# Shaping a minibinder against the LigA subunit domain

A lone phenylalanine, flanked by arginines, marks a mostly helical site on our target, the extradiol ring-cleavage dioxygenase LigAB LigA subunit domain-containing protein from Burkholderiaceae. A 76-residue minibinder meets this site with a sheet and a helix.

Target sequence: MAASLDDMALSDEERGKLKALGVSTPFALLSMRRASTEAFDAHIGSARADTIAAQAETLLTDEERDRLSRPAPRLGSLGARLPRKPK

Starting binder: SRYVYSLPIKNFSESISIRMYVVGDKILVLFIDNDTGEVLDVLIYKIKDFDSIEEFKRDFYELLRENAEEIERLAQ

Modelled complex:
């Protein structure tokens, strides 16, 4: 089935950061980056983010690659509606 | 700050998990498909826009409740 993070060359720190988010596969990792490059790169570290993402892309099945090529389901409009400090 | 911690929220639905983490001066909210592990969306908020993390959680939880059906449909 899908590959796991064990198939990637990650440090213990990087593995811990991904597990903390509930990201356990190359597919999940890339879906997070697709949804928000800013969030992913800030969390994992911009120095490593491109390398890690490129590694994850090599591990996708054709089905997973096709799935990620489609637009994300997008729940982002909810974030714009959350109350903010301005009245 | 580089502090990261999980802010556990009860399962929103059978299909979606919601996870919150504080990273530096931001709050990250991930919507994750329980069946596939796909991260469906990521929302970013600035901590200083809220009086406290508890205020943020309360407000965000209310927003989720108001939009529960829309969220569930999008996760299909």
């Amino acid at each position: 089935m899908a590959a796991s993070l064990d198939d990637m060359a990650l440090s213990d720190e990087e593995r811990g950061k991904l597990k903390a988010l509930g990201v356990s596969t190359p597919f999940a990792l890339l879906s997070m980056r697709r949804a928000s490059t800013e969030a992913f790169d800030a969390h994992i570290g911009s120095a490593r983010a491109d390398t890690i993402a490129a590694q994850a892309e090599t591990l996708l099945t054709d089905e997973e690659r096709d799935r990620l090529s489609r637009p994300a389901p997008r729940l982002g409009s909810l974030g714009a509606r959350l109350p903010r400090k301005p009245k | 700050s580089r502090y990261v911690y999980s802010l556990p929220i009860k399962n929103f639905s059978e299909s979606i998990s919601i996870r919150m983490y504080v990273v530096g001066d931001k709050i990250l909210v991930l919507f994750i498909d329980n069946d596939t592990g796909e991260v469906l969306d990521v929302l970013i908020y600035k901590i200083k826009d809220f009086d406290s993390i508890e205020e943020f959680k309360r407000d965000f939880y209310e927003l989720l409740r108001e939009n529960a059906e829309e969220i569930e449909r999008l996760a299909q």

All structures and binding effects described here are computed, not measured. Each variant is compared with the parent sequence, meaning the best design so far, and its substitutions carry forward only if it improves on that parent. Residues belong to the binder unless marked as the target's.

## L30M and L63F

What impact do L30M and L63F have on binding strength?

Result: Predicted binding strength increases.

On strand 4, M30 keeps leucine's contact with target M32 but leaves target L21. On the helix, F63 stays against target L78 and leaves target L82. The aromatic ring may cover this nonpolar surface better, though the contacts do not clearly explain the gain. This variant becomes the parent sequence.

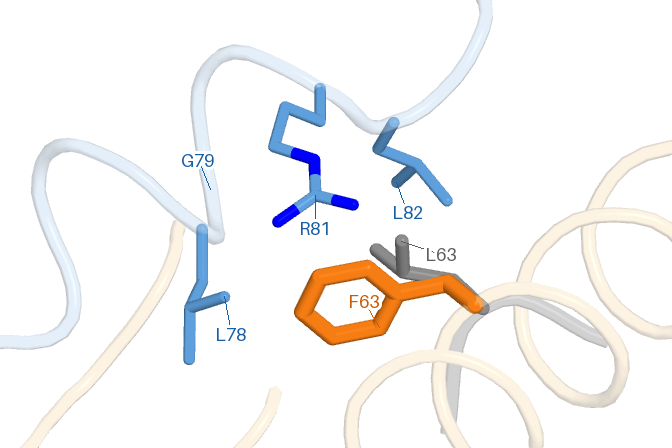
L63F beside target L78, G79, R81 and L82, with the old side chain gray, the new one orange and target residues blue. Dashes in these pictures mark polar contacts in a single prediction; the text follows the consensus of the predictions, so the two can differ.

## F31Y, Y45R, F50Y and L74M

Is the F31Y, Y45R, F50Y and L74M variant a gain, a loss or neutral for binding?

Result: A large predicted loss.

Y45 on strand 5 rests against target L82, which arginine only grazes. Y31 and M74 still meet target L75, and loop position 50 stays peripheral. Lost aromatic packing or the new hydroxyl at position 31 could be responsible.

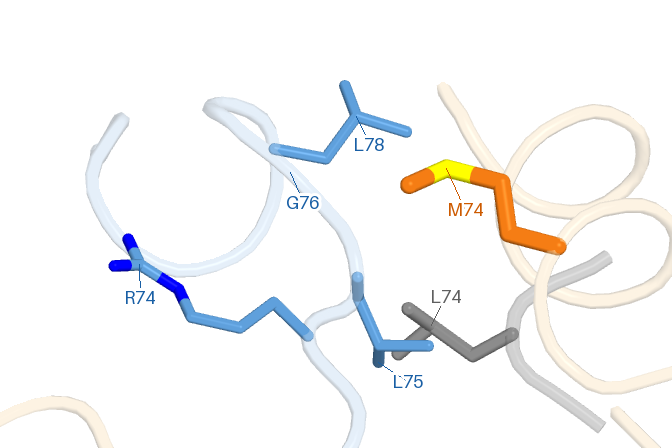
L74M near target L75 and L78, with the old binder laid onto the new pose.

## D33E and E38F

Is binding enhanced by D33E and E38F?

Result: No, it is predicted to be diminished.

E38 on strand 5 forms salt bridges with target R34 and R67. Phenylalanine trades these for broader packing across target F27, S31, R67 and L68, while E33 on strand 4 pairs with target R67. The exchange looks reasonable, and the contacts do not reveal which substitution is costly.

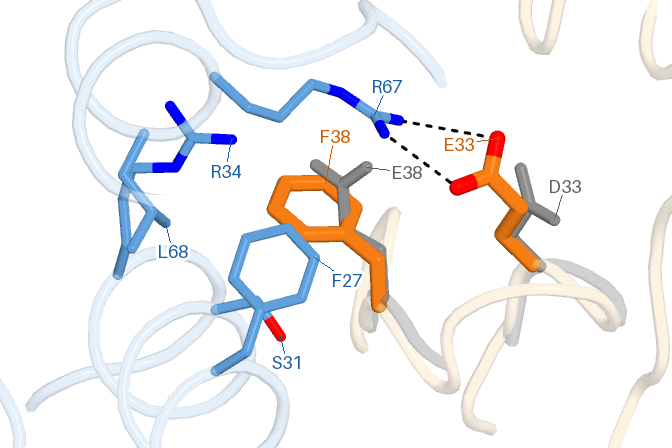
E38F and D33E among target F27, R34, R67 and L68.

## Y21F and V39A

Is binding impaired by Y21F and V39A?

Result: Yes, the prediction is severe impairment.

On strand 3, F21 lacks the hydroxyl that hydrogen-bonds to the backbone of target L21. On strand 5, A39 keeps its backbone bond to target S31 but no longer packs against it. Both substitutions remove atoms that plausibly help seat the sheet.

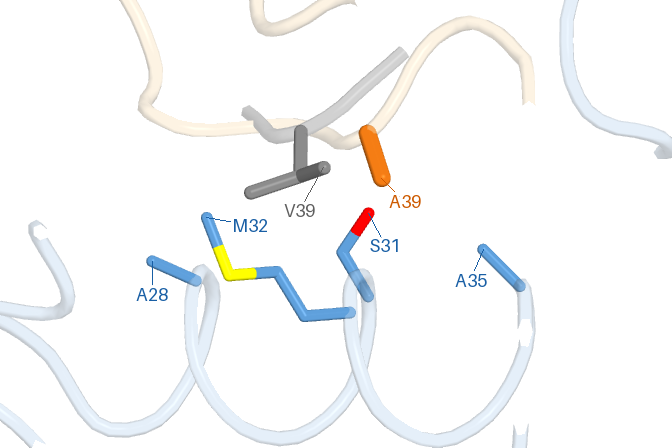
V39A facing target A28, S31, M32 and A35.

## K26L and Y45R

Is the K26L and Y45R variant predicted to bind more strongly?

Result: No, it is predicted to bind more weakly.

Position 26 on strand 4 only brushes the target either way. R45 keeps contact with target L82 and adds hydrogen bonds to the nearby backbone, but approaches target R84. Like-charge repulsion and the cost of shedding water may outweigh those bonds.

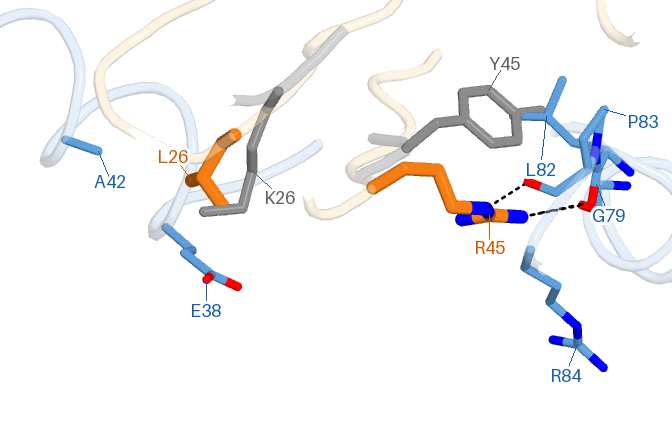
Y45R and K26L with target E38, A42, L82 and R84.

## R19Q, L40E, N67Y and E70L

Do you think R19Q, L40E, N67Y and E70L push affinity up or down?

Result: Predicted affinity goes sharply down.

In the parent sequence, R19 on strand 3 hydrogen-bonds to the backbone of target G22, L40 on strand 5 touches target P73, and helix residues N67 and E70 meet target L78. The variant cannot be placed reliably, so its contacts are unknown. Putting a charge at a nonpolar contact is one possible cost.

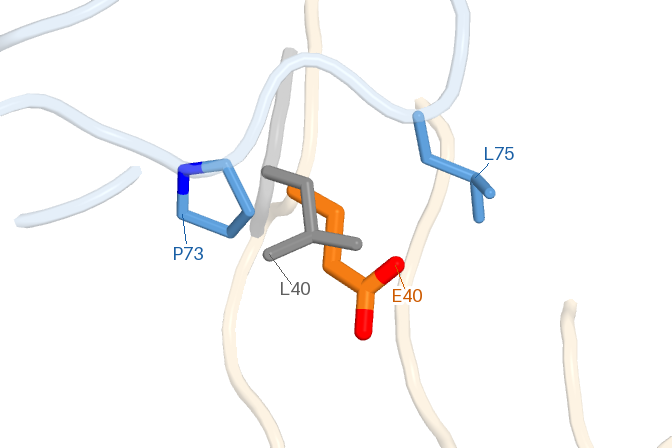
L40E with target P73 and L75.

## R19D, M30L, V39I and V42I

How do R19D, M30L, V39I and V42I affect binding strength?

Result: Computed binding strength decreases.

The short D19 loses the bond to target G22, and L30 gives up target M32. On strand 5, I39 preserves valine's contacts and I42 additionally reaches target M32. The losses at positions 19 and 30 seem the likelier causes.

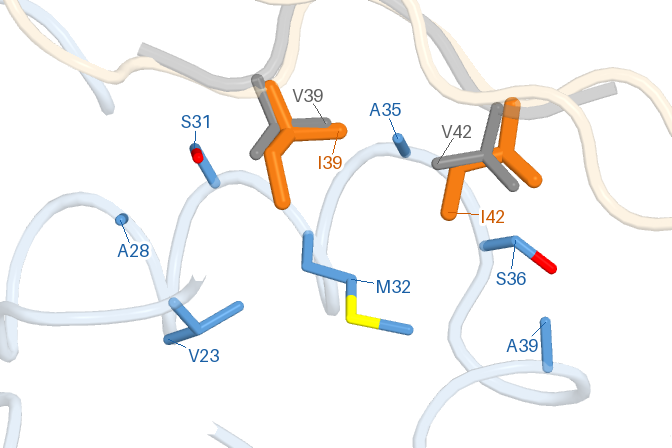
V39I and V42I along target S31, M32, A35 and S36.

## R19F and D51S

Would you label the R19F and D51S variant a gain, a loss or neutral?

Result: A substantial loss in predicted binding.

F19 lies against target L21 and G22 but cannot donate arginine's hydrogen bond. In a loop, S51 loses aspartate's salt bridge with target K85. The new packing apparently fails to repay these polar interactions.

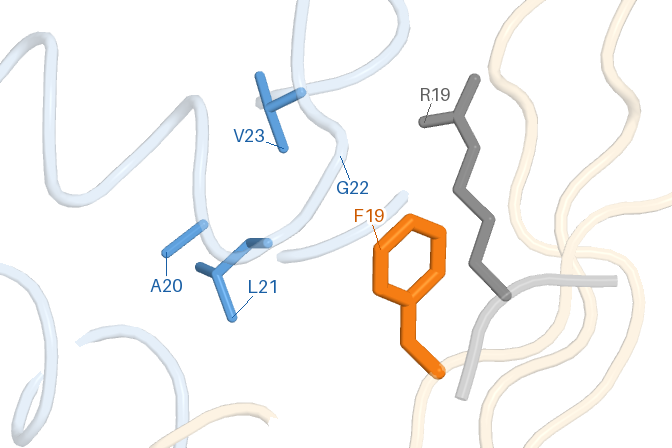
R19F next to target L21, G22 and V23.

## V4T and V39I

Do V4T and V39I enhance binding?

Result: No, modelled binding is essentially unaltered.

Threonine resembles valine in shape and keeps strand 1 against target A20. I39 meets target S31 and M32 as valine does, suggesting room for its extra carbon. The parent sequence stays.

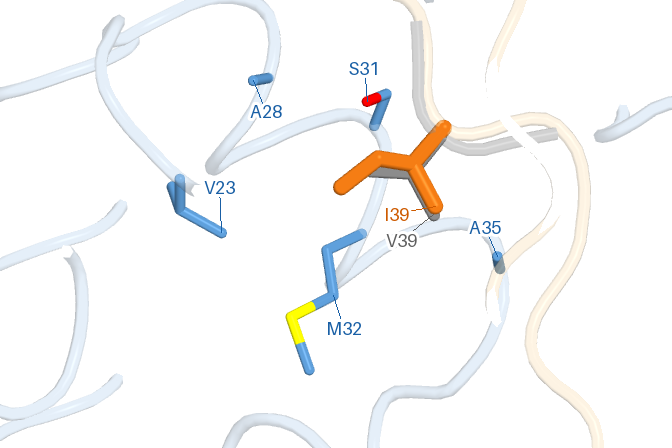
V39I opposite target A28, S31 and M32.

## R19H and D49N

Do R19H and D49N impair binding?

Result: Yes, predicted binding is greatly impaired.

Histidine, shorter than arginine, makes no lasting contact with the target. In the loop, N49 loses the backbone-to-backbone hydrogen bond with target K85. Asparagine has the same backbone atoms as aspartate, so that loss probably reflects a shift in local geometry.

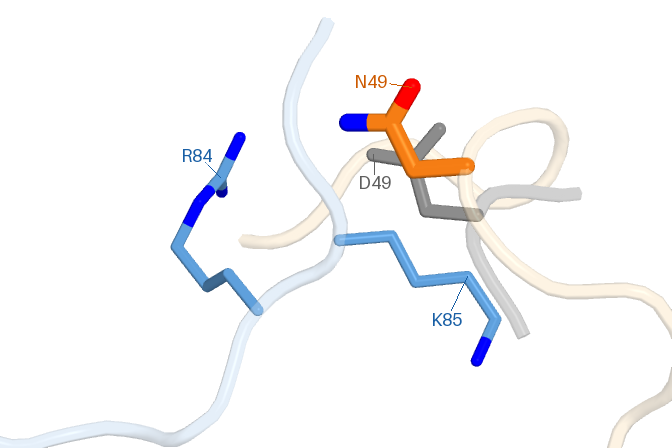
D49N near target R84 and K85.

## F31M, E38D, F56M and N67D

Is the F31M, E38D, F56M and N67D variant expected to bind more strongly?

Result: No, it is expected to bind far more weakly.

In the parent sequence, F31 on strand 4 covers target L75 and F56 on the helix covers target L82, while E38 and N67 engage target arginines. No dependable pose emerges for the variant. Removing the rings and shortening the acid at position 38 may loosen several regions together.

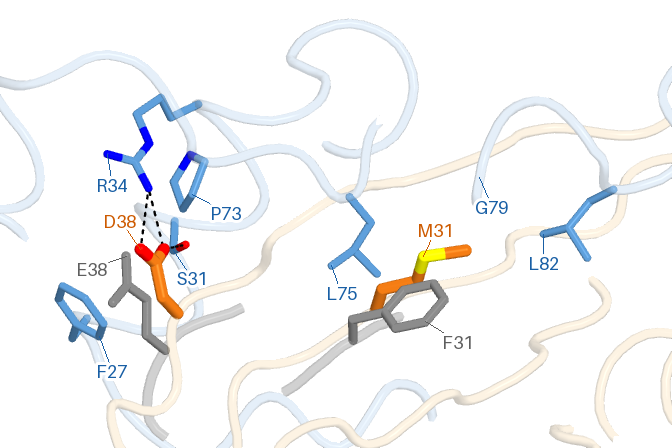
E38D and F31M with target F27, R34, L75 and L82.

## Y21R, L28S, E38A and E70D

Which way would you expect Y21R, L28S, E38A and E70D to move affinity?

Result: Far down, in the prediction.

A38 still touches target F27 but forfeits the salt bridges with target R34 and R67, offering little in return. On strand 4, the small S28 leaves target A39. R21 shifts its hydrogen bond to the backbone of target A20, and D70 stays on target L78. Thinner coverage by the sheet is a plausible explanation.

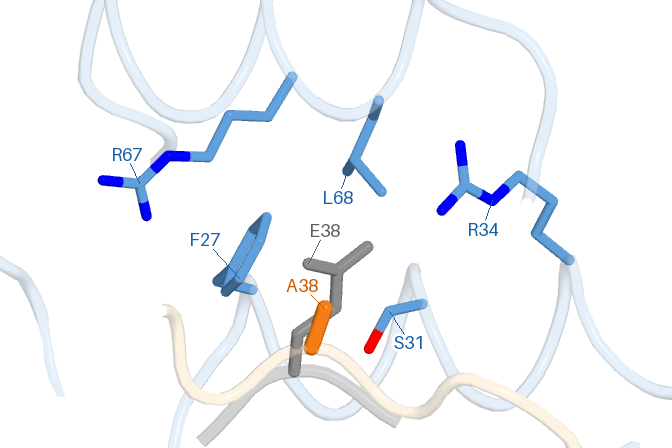
E38A among target F27, R34 and R67.

## E38F, V39I, V42I and A75L

What happens to binding strength with E38F, V39I, V42I and A75L?

Result: Predicted binding strength increases.

F38 replaces the salt bridges with packing across target F27, S31, R34, R67 and L68; arginines offer flat faces and carbon stems that can suit a ring. I39 keeps valine's contacts, and I42 adds target M32. At the helix end, where alanine makes no lasting contact, binder L75 reaches target P73 and L75.

The first three substitutions appear earlier in variants that bring no improvement, so the gain may come from A75L, from the combination or from omitting their earlier partners. All four enter the parent sequence.

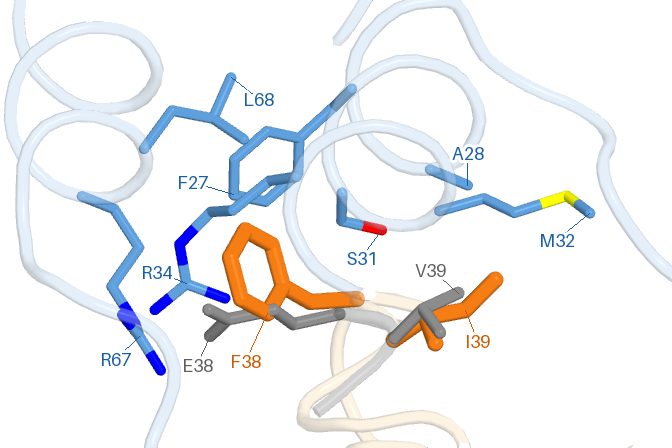
E38F and V39I with target F27, S31, M32, R34 and R67.

## I39Y, F63M, E66R and L74I

Is the I39Y, F63M, E66R and L74I variant a gain, a loss or neutral?

Result: A heavy loss in modelled binding.

Y39 reaches further, to target L21, V23 and A28, but M30 loses target M32, hinting at crowding. On the helix, M63 and I74 both let go of target L78, while position 66 stays out of contact. An overfilled sheet contact and a less snug helix could each contribute.

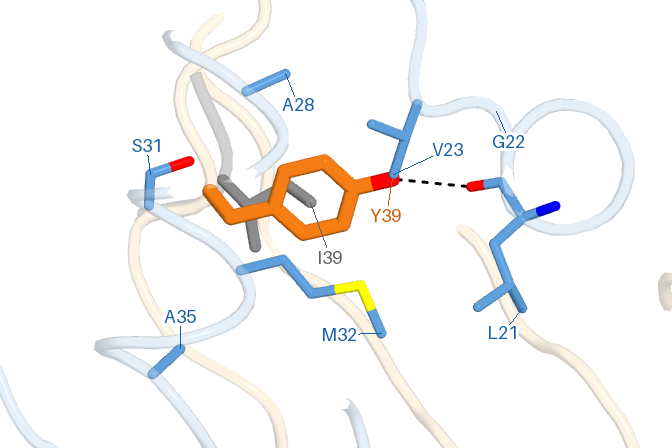
I39Y among target L21, V23, A28 and M32.

## K48E and F60M

Is binding enhanced by K48E and F60M?

Result: No, computed binding is about the same.

On the helix, M60 maintains phenylalanine's contact with target L82, so a flexible nonpolar chain seems sufficient. Loop residue 48 gains a backbone hydrogen bond to target K85, with no net benefit to the variant.

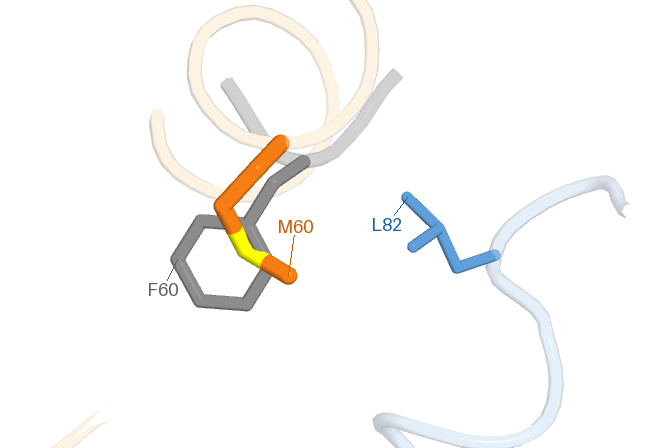
F60M beside target L82.

## R2P and K48E

Is binding impaired by R2P and K48E?

Result: No, it is predicted to be preserved.

Neither loop position holds a lasting target contact before or after, which probably explains the tolerance. The bond between E48 and target K85 does not recur.

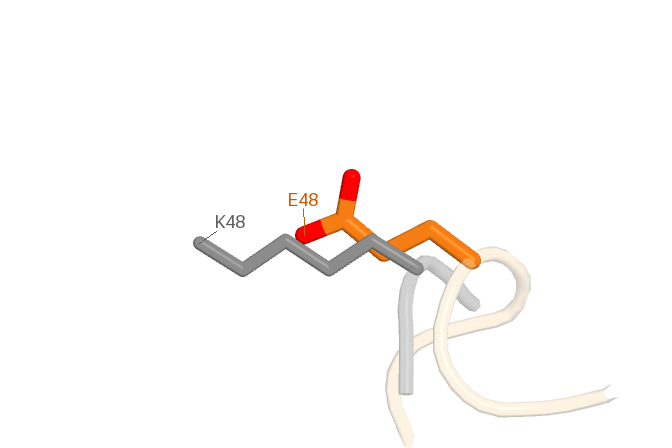
K48E, with no target residue close enough to be drawn.

## What this target wants from a binder

The best design carries L30M, E38F, V39I, V42I, L63F and A75L. It is predicted to bind far better than the starting binder, with a confidently modelled interface.

Final sequence: SRYVYSLPIKNFSESISIRMYVVGDKILVMFIDNDTGFILDILIYKIKDFDSIEEFKRDFYEFLRENAEEIERLLQ

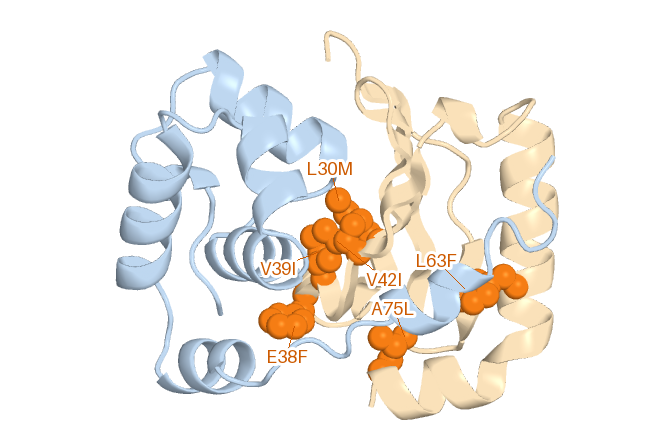
The final complex, with the target pale blue, the binder pale orange and side chains that differ from the start as orange spheres.

The predictions favor a sheet that lays nonpolar side chains along the target surface from F27 to S36: methionine at 30, phenylalanine at 38, and isoleucines at 39 and 42. The ring at 38 is favored only in combination. Position 39 appears to suit valine or isoleucine, since variants carrying alanine or tyrosine fare much worse.

They also favor bulky hydrophobic cover for target P73, L75, L78 and L82, supplied by binder F31, Y45, F63, L74 and L75, with phenylalanine or methionine at 60. Among polar contacts, they support keeping Y21 bonded to the backbone of target L21, and N67 to target R81. R19 seems worth retaining too: although it is not among the final contacts, every variant replacing it falls behind.

The predictions argue against arginine at 45, short side chains at 38, and withdrawing the helix from target L78, while positions 2, 4 and 48 tolerate the changes tried. Because every variant combines substitutions, each of these preferences remains an inference.